The target is a replicase from the Terrabacteria group, possibly a single domain of it: MKLIYGDCGSGKTKQILELSCKTKTPILCESDQRKQRLLEKAKGYGINIPIPIVYTEGCEGRDVLVDDPKRLLEAMLHANLVGLTVNVPTDDVTKL

The starting antibody Fv, with each chain numbered sequentially, is: VH: QVQLQESGPGLVKPSETLSLTCTVSGGSMSNNRWSWVRQPPGKGLEWIGYISDSGITKYNPSLKSRLTISVDMSKSQFSLTLSSATAADTAVYYCARLDRDFVLGEFDYWGQGTLVTVSS VL: DIVMTQSPLSLPVTPGEPASISCRSSQSSDDLYEPARRAWYLQKPGQSPQLLIYLDDERASGVPDRFSGSGSGTDFTLKISRVEAEDVGVYYCMQDYAGLYTFGQGTRLEIK

This is the structural model for those sequences.
């Protein structure tokens, strides 16, 4: 798993859109509204992405990318996420 | 560098369970998916299924009802069982790694293969 | 079920000449709706398969630039600009469609 982190506005969404295009990997998101915003941003950057998947549509056994995992997890769990750990090799971490 | 080695019985009786183990060395199984692929003698490749290091499985629908893939991280191994074996299951069985960079749907490292014959 | 159809199934080639192998998926796949990733493998005589091309057109590490992949939709092609004796073996196309991996039936490349 790769991890990209940084402050708001650091370009995280653009990078994950570029990965989605390059790797033919759909972004998994929390809502149809988020799905449409990702498509609009991709179009604005001139990036062709696979259609993002809303988590309620199902993605069993598929490779997915996630932009803003806190929002996705809170939607899936109907809970407030206040912390997390990730087990990612340092070579697979990108800070923006 | 990652190395994969298949092991298990080369002969299986019809109706019995085919069982194989792949031992992974020269690298970690973490953040990877581990797959089985088979090749009947003189025929093409057939994907069997994979398991991730977290235990997420995906199976070829044609085999799913008879198939179990499992992983043992402590032994650096993953295994295959295929129940109710028939002559159609006679093949060279390969274990292979799916690339950890998720770019892929590609099998980048392969074992040398082991022939399993289903015969009485 | 997805079927991957390769053409030709047998390909005798004179050394130094180009070769082309085509593959067609029975499943319609589009980068915008149902993305699929395509790859090519070579199985040399007596060896395990080895990856040549991934993500439709990317060469794997150590693969010579005389190998190239192309295609879109359901059709994709492997080309060898100049066949060498070491290229002998069976070539398989493969598709990753929504986490299901399907191989073509293989193309045997031989030197004549």

All structures and effects on binding described here are computed predictions, and none comes from a laboratory measurement.

Problem: What happens when the light chain takes P35S and A36R in CDR-L1 and A98D in CDR-L3?

Solution: The candidate is predicted to impair binding severely. In the parent sequence, light Pro35 rests against target Lys24 and Pro50, light Ala36 hydrogen-bonds to that lysine through its backbone, and light Ala98 lies against target Arg62. The mutant cannot be placed reliably on the target. These spots may prefer compact, nonpolar side chains, though no single mutation can be blamed.

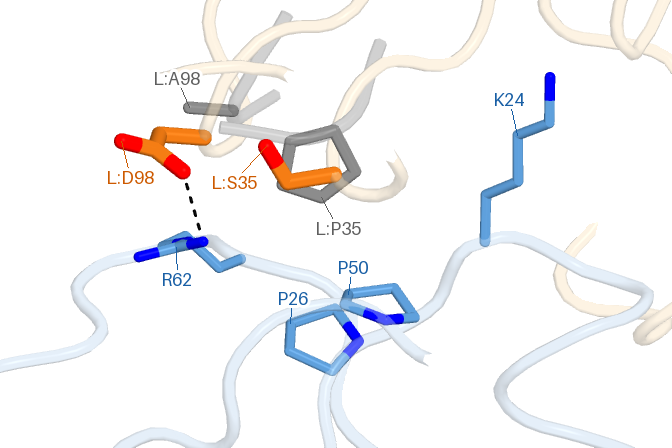
Light P35S and A98D near target Lys24, Pro50 and Arg62, with old side chains in gray, new ones in orange and target residues in blue. Here and below, any dashes link polar atoms that lie close in one sampled model; the text counts only contacts that most of the models share.

Problem: How does heavy F102D in CDR-H3 fare alongside light L55K and D56Y in CDR-L2?

Solution: The calculation strongly disfavors it. Heavy Phe102 normally nestles among target Lys2, Leu19, Thr23 and Leu65, while light Leu55 meets target Thr23 and light Asp56 forms a salt bridge with target Lys24. No dependable complex emerges, plausibly because charges land on two packing positions just as the salt bridge is removed.

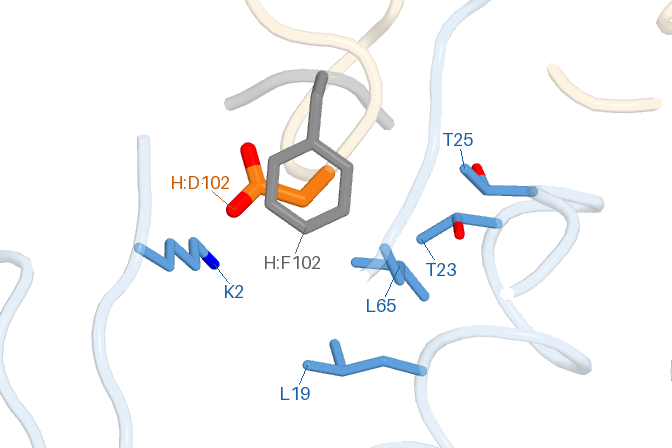
Heavy F102D among target Lys2, Leu19, Thr23 and Leu65.

Problem: What about heavy Y50A in CDR-H2 with light L32M and R37Y in CDR-L1?

Solution: Predicted binding falls sharply. In the parent sequence, light Arg37 hydrogen-bonds to target Thr25 and the Thr23 backbone, lies along Lys24 and pairs with Asp63. Heavy Tyr50 and light Leu32 bond to the backbones of target Gly61 and Ile51, respectively. The candidate's own contacts are uncertain, but tyrosine lacks arginine's charge and its spread of hydrogen-bond donors, which makes light R37Y a suspect.

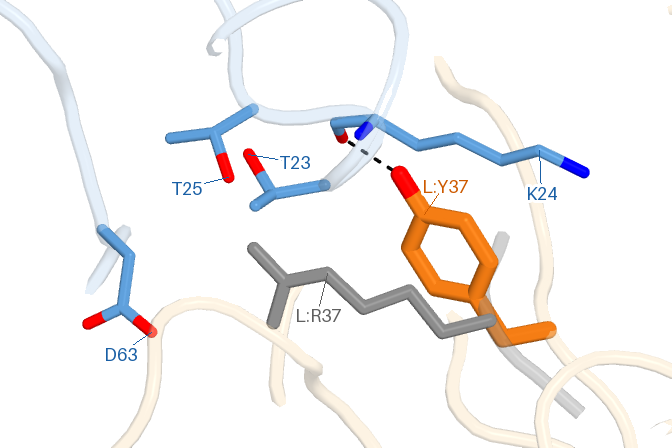
Light R37Y beside target Thr23, Lys24, Thr25 and Asp63.

Problem: What follows from heavy N31Y in CDR-H1, heavy K58R in CDR-H2 and light A36R?

Solution: Predicted binding is essentially unchanged, so the parent sequence stays. Glancing contacts become fuller ones, with heavy Tyr31 against target Asn87, Val88 and Pro89, and heavy Arg58 against target Gly61. Light Arg36 keeps the backbone bond to target Lys24. Extra contact does not automatically make a better design.

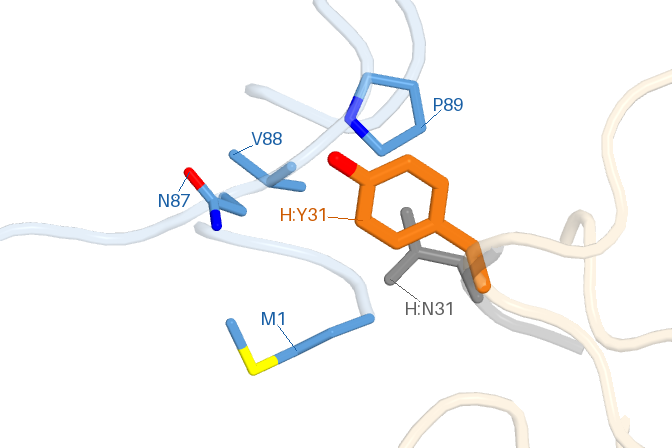
Heavy N31Y next to target Met1, Asn87, Val88 and Pro89.

Problem: Where does heavy Y50H lead when combined with light Y33M and R37W?

Solution: This candidate is heavily disfavored by the calculation. It alters the heavy Tyr50 link to target Gly61, the light Tyr33 ring lying on target Ile51, and the polar network of light Arg37. No trustworthy binding arrangement is found. Tryptophan offers bulk but cannot form a salt bridge with target Asp63, which may be part of the reason.

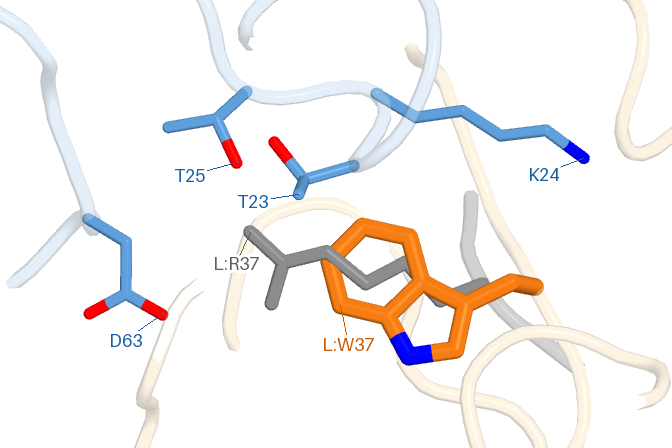
Light R37W with target Thr23, Lys24, Thr25 and Asp63.

Problem: What do heavy D99R and F102Y in CDR-H3 do together with light L32R?

Solution: They are predicted to improve binding, and this candidate becomes the parent sequence. Light Arg32 keeps the backbone pairing with target Ile51, now packs against it, and adds hydrogen bonds to target Asn48 and the Ile49 backbone. Heavy Tyr102 stays against target Lys2 and Leu19 and hydrogen-bonds to the lysine, while leaving Thr23 and Leu65. Heavy position 99 has no lasting target contact either way.

Elsewhere, the light Tyr33 backbone gains a bond to target Arg62, and light Arg38 no longer sits near the similarly charged target Lys24. Side chains that both pack and donate hydrogen bonds may explain the gain, but the credit cannot be divided.

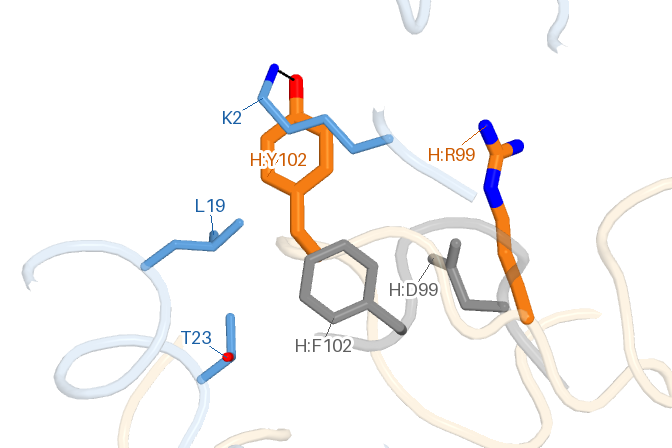
Heavy F102Y and D99R, shown with target Lys2, Leu19 and Thr23.

Problem: How do light E34Y in CDR-L1 and light L55M compare with this parent sequence?

Solution: The calculation rates them about level, and neither is kept. Light position 34 trades a salt bridge with target Arg62 for packing against the same residue, perhaps an even exchange. Light Met55 preserves leucine's contact with target Thr23 and also reaches Lys24.

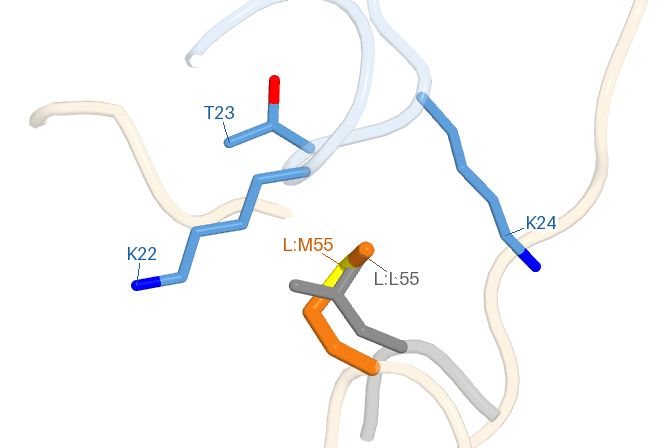
Light L55M beside target Lys22, Thr23 and Lys24.

Problem: What if heavy R33H in CDR-H1 accompanies light R32L and R37N?

Solution: Binding is predicted to suffer badly. Heavy Arg33 and light Arg37 both form salt bridges with target Asp63, and the candidate lacking them has no well-defined position on the target. Light Leu32 gives up arginine's side-chain hydrogen bonds, but the starting design accommodates it, so stripping positive charge from around target Asp63 seems the likelier cause.

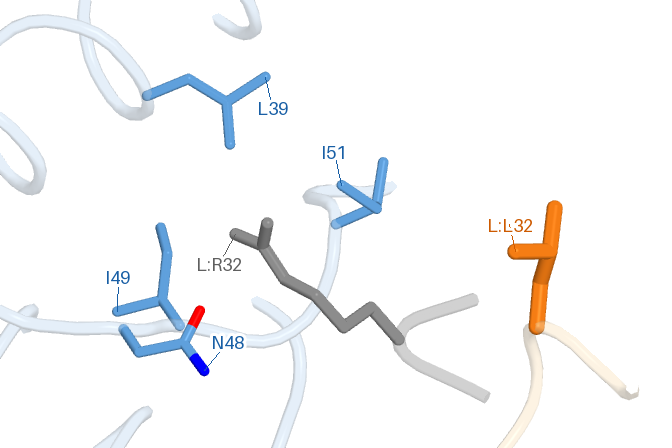
Light R32L near target Leu39, Asn48, Ile49 and Ile51.

Problem: What is the effect of light R32E paired with light R37H?

Solution: The pair is strongly disfavored, and the modelled complex becomes unreliable. Glutamate cannot donate the hydrogen bonds that light Arg32 offers around target Asn48 and Ile49. Histidine, shorter than arginine and mostly neutral, probably cannot connect target Thr25 and Asp63 as light Arg37 does.

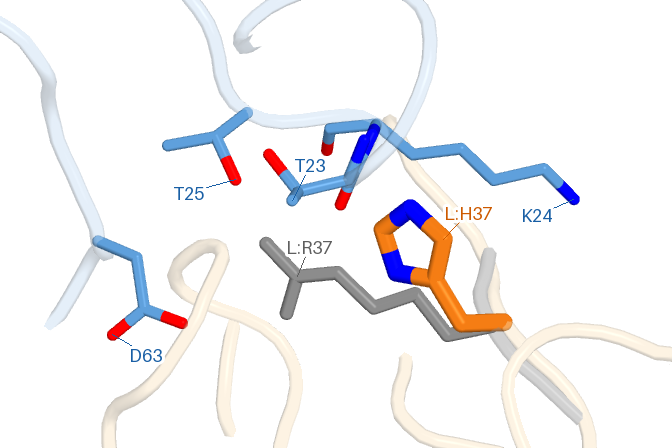
Light R37H among target Thr23, Lys24, Thr25 and Asp63.

Problem: How does the design respond to light Y33N and P35K?

Solution: These mutations are predicted to impair binding. Light Asn33 touches target Ile53, giving up tyrosine's contacts with Ile51 and Arg62, while light Lys35 still meets target Lys24 and Pro50. Neighboring light Arg32 loses its hydrogen bonds to target Asn48 and Ile49, suggesting that the original residues help hold the loop in place.

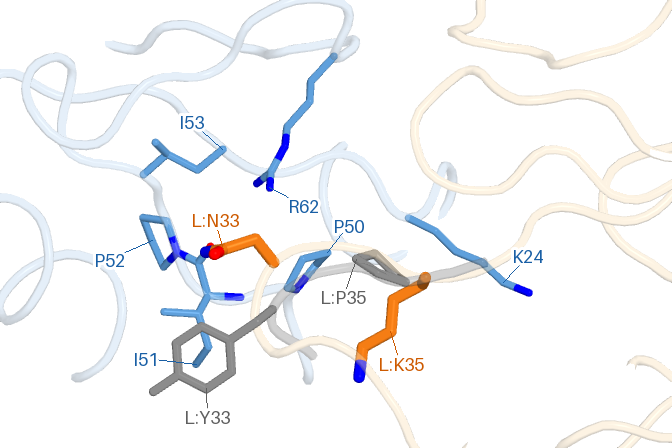
Light Y33N and P35K with target Lys24, Pro50, Ile51, Ile53 and Arg62.

Problem: What comes of neutralizing two CDR-L2 acids through light D56N and E58A?

Solution: The calculation disfavors the change. The salt bridge from light Asp56 to target Lys24 dwindles to a faint touch with asparagine, and light Ala36 loses its backbone bond to the same lysine. Light Glu58 only grazes target Lys22, and alanine there has no consistent partner, so the charge at light position 56 probably matters more.

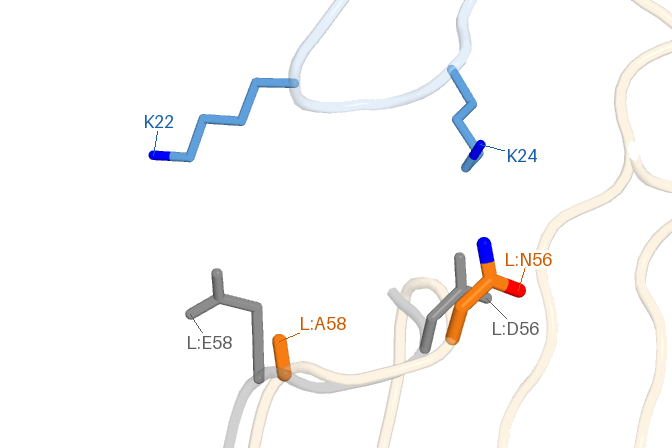
Light D56N and E58A near target Lys22 and Lys24.

Problem: How do heavy N31D, heavy R100L in CDR-H3 and light E58R perform?

Solution: They are predicted to impair binding greatly, leaving no credible complex. In the parent sequence, heavy Asn31 merely brushes the target around Pro89, light Glu58 skims target Lys22, and heavy Arg100 has no stable partner. All three mutations alter charge, but these sparse contacts do not explain the loss.

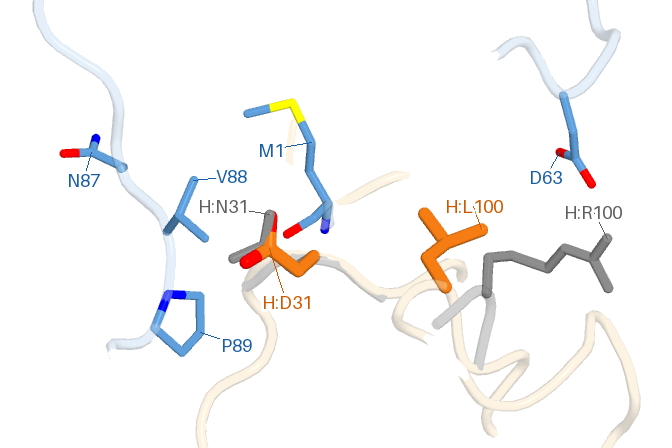
Heavy N31D and R100L with target Met1, Asp63, Asn87 and Pro89.

Problem: What does light R32S give in combination with light R37H?

Solution: Modelled binding drops steeply. The candidate cannot be positioned with confidence, so only the old contacts offer clues. Serine is probably too short to reproduce the reach of light Arg32 to target Asn48 and Ile49, and histidine at light position 37 is unlikely to maintain the salt bridge with target Asp63.

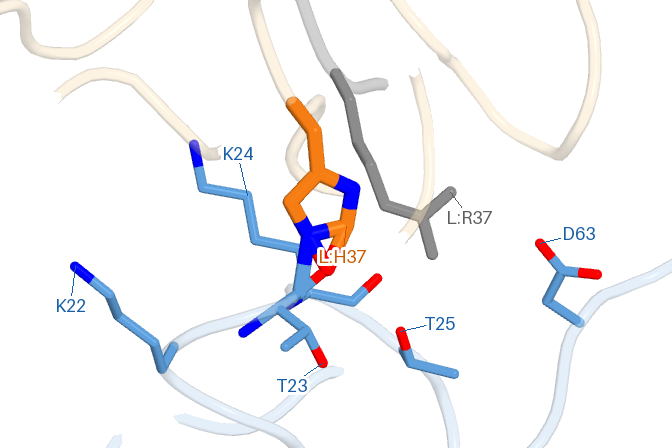
Light R37H alongside target Lys22, Thr23, Lys24, Thr25 and Asp63.

Problem: What happens with the smaller side chains of heavy Y50T and light L55V?

Solution: The candidate is disfavored by the calculation. Heavy Thr50 loses tyrosine's marginal contact with target Gly61, while light Val55 still meets target Thr23. Farther away, heavy Asn31 and Val103 gain packing on target Pro89 and Asp63, respectively, and heavy Tyr102 stops packing against target Lys2. The Fv may be settling into a less favorable fit.

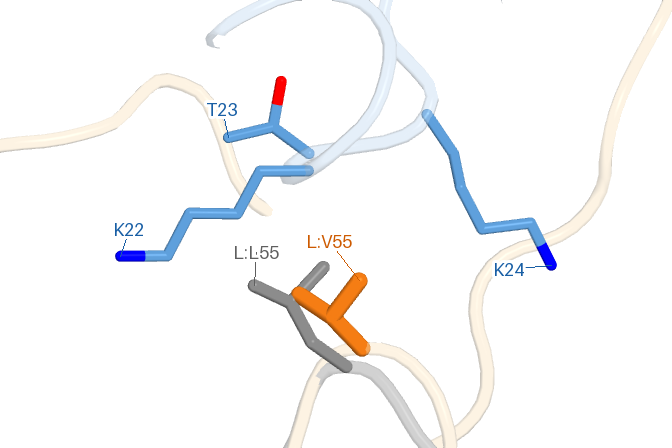
Light L55V next to target Lys22, Thr23 and Lys24.

Problem: How about two hydrophobic replacements, light E34W and R37L?

Solution: A large loss of binding is predicted. The mutations remove the salt bridges from light Glu34 to target Arg62 and from light Arg37 to target Asp63, and no convincing arrangement results. Since light position 34 tolerates tyrosine, losing light Arg37 is the stronger suspect, although tryptophan's bulk could contribute.

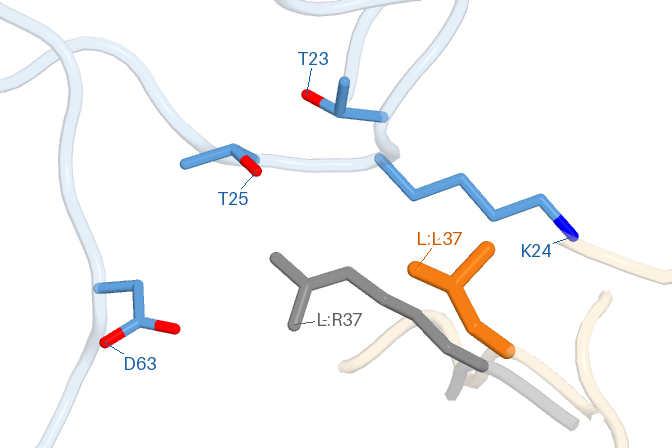
Light R37L near target Thr23, Lys24, Thr25 and Asp63.

Problem: What results when light R32S is joined by light L55D?

Solution: The calculation weighs heavily against this candidate. Even with light Arg37 present, its placement is unresolved. Serine removes the long side chain lying against target Ile51, and aspartate puts a charge where light Leu55 covers target Thr23. Shielding that charge from water could be costly, but either mutation may be responsible.

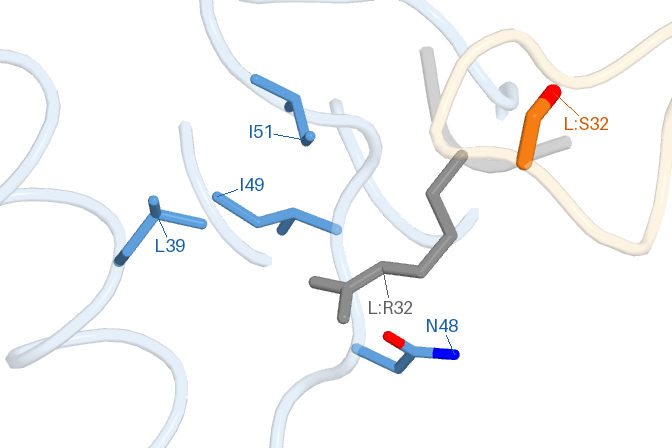
Light R32S beside target Leu39, Asn48, Ile49 and Ile51.

Problem: Where do heavy K58N, light Y33L and light E34Y take the design?

Solution: The calculation favors them, and all three enter the parent sequence. Light Leu33 retains the packing on target Ile51 and the backbone bond to target Arg62, both missing in the earlier asparagine candidate, so a hydrophobic side chain seems to suit this spot. Light Tyr34 lies against target Arg62 in place of the salt bridge, and heavy Asn58 only grazes target Gly61, where lysine also brushes Glu60. Light E34Y also appears in a neutral candidate, and the contacts do not reveal the source of this gain.

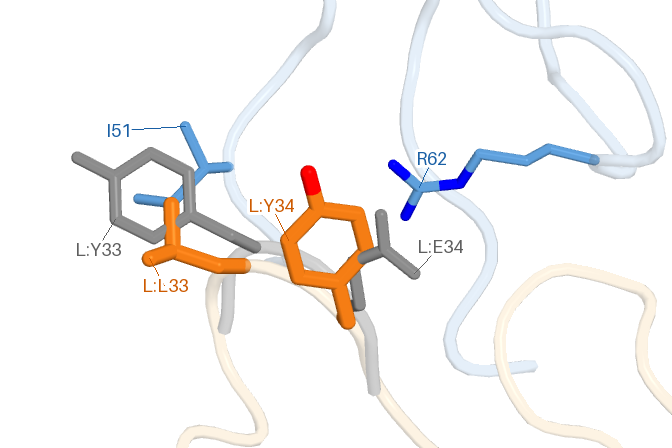
Light Y33L and E34Y with target Ile51 and Arg62.

Problem: What do heavy N32Y in CDR-H1 and light Y101R in CDR-L3 bring?

Solution: They are predicted to improve binding and are carried forward. Neither original residue touches the target consistently, nor does heavy Tyr32. Light Arg101 just reaches target Asp63, and a salt bridge appears between heavy framework residue Lys64 and target Glu60. Added positive charge near this acidic loop may help, though the effect could be indirect.

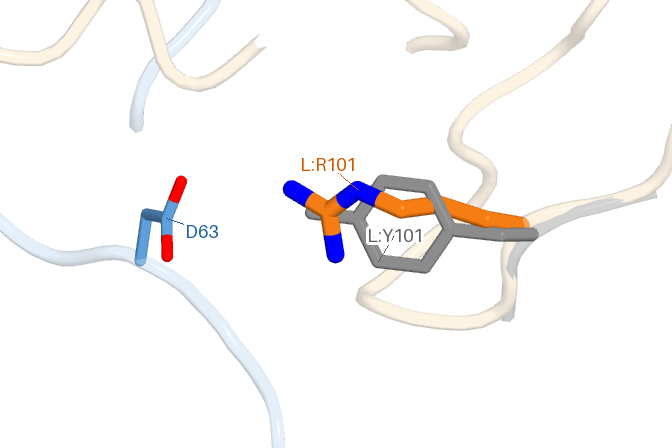
Light Y101R and target Asp63.

This last candidate is the best overall. It carries heavy N32Y, K58N, D99R and F102Y with light L32R, Y33L, E34Y and Y101R. The calculation favors it by a wide margin over the start, with moderate confidence in the modelled interface.

Its sequence is: VH: QVQLQESGPGLVKPSETLSLTCTVSGGSMSNYRWSWVRQPPGKGLEWIGYISDSGITNYNPSLKSRLTISVDMSKSQFSLTLSSATAADTAVYYCARLRRDYVLGEFDYWGQGTLVTVSS VL: DIVMTQSPLSLPVTPGEPASISCRSSQSSDDRLYPARRAWYLQKPGQSPQLLIYLDDERASGVPDRFSGSGSGTDFTLKISRVEAEDVGVYYCMQDYAGLRTFGQGTRLEIK

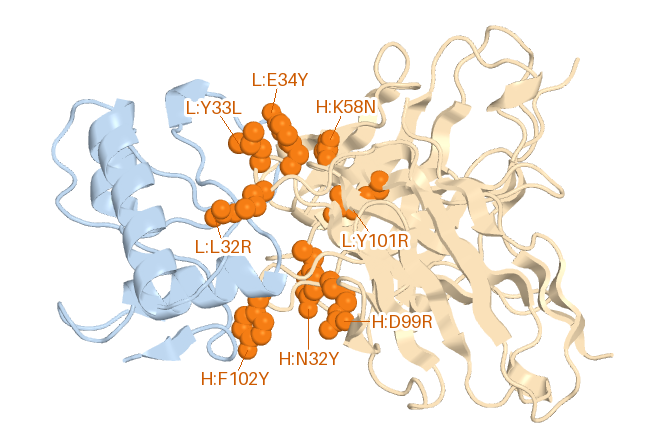
The whole final complex, with the target in pale blue, the binder in pale orange and side chains that differ from the start as orange spheres.

What does this target want from a binder? The predictions favor positive charge around target Asp63, supplied by light Arg37 and heavy Arg33. Light Arg37 also engages target Lys24 and Thr25, and every candidate replacing it is strongly disfavored, although each carries other mutations too. Opposite target Lys24, the favored designs keep an acid, light Asp56.

CDR-L1 carries much of the remaining interface. Here the predictions favor a long hydrogen-bond donor at light position 32 for the target backbone at Ile49, a hydrophobic residue at light 33 for target Ile51, and proline at light 35 against target Lys24 and Pro50. Light 34 can meet target Arg62 with glutamate or tyrosine. Beyond that loop, the calculation prefers an aromatic ring at heavy 102 near target Lys2, and leucine or methionine at light 55 over target Thr23.

On these predictions, the changes to avoid are replacing the arginines that pair with target Asp63, neutralizing light Asp56, putting small polar residues at light 32 or 33, and introducing charge at the packing positions heavy 102 and light 55.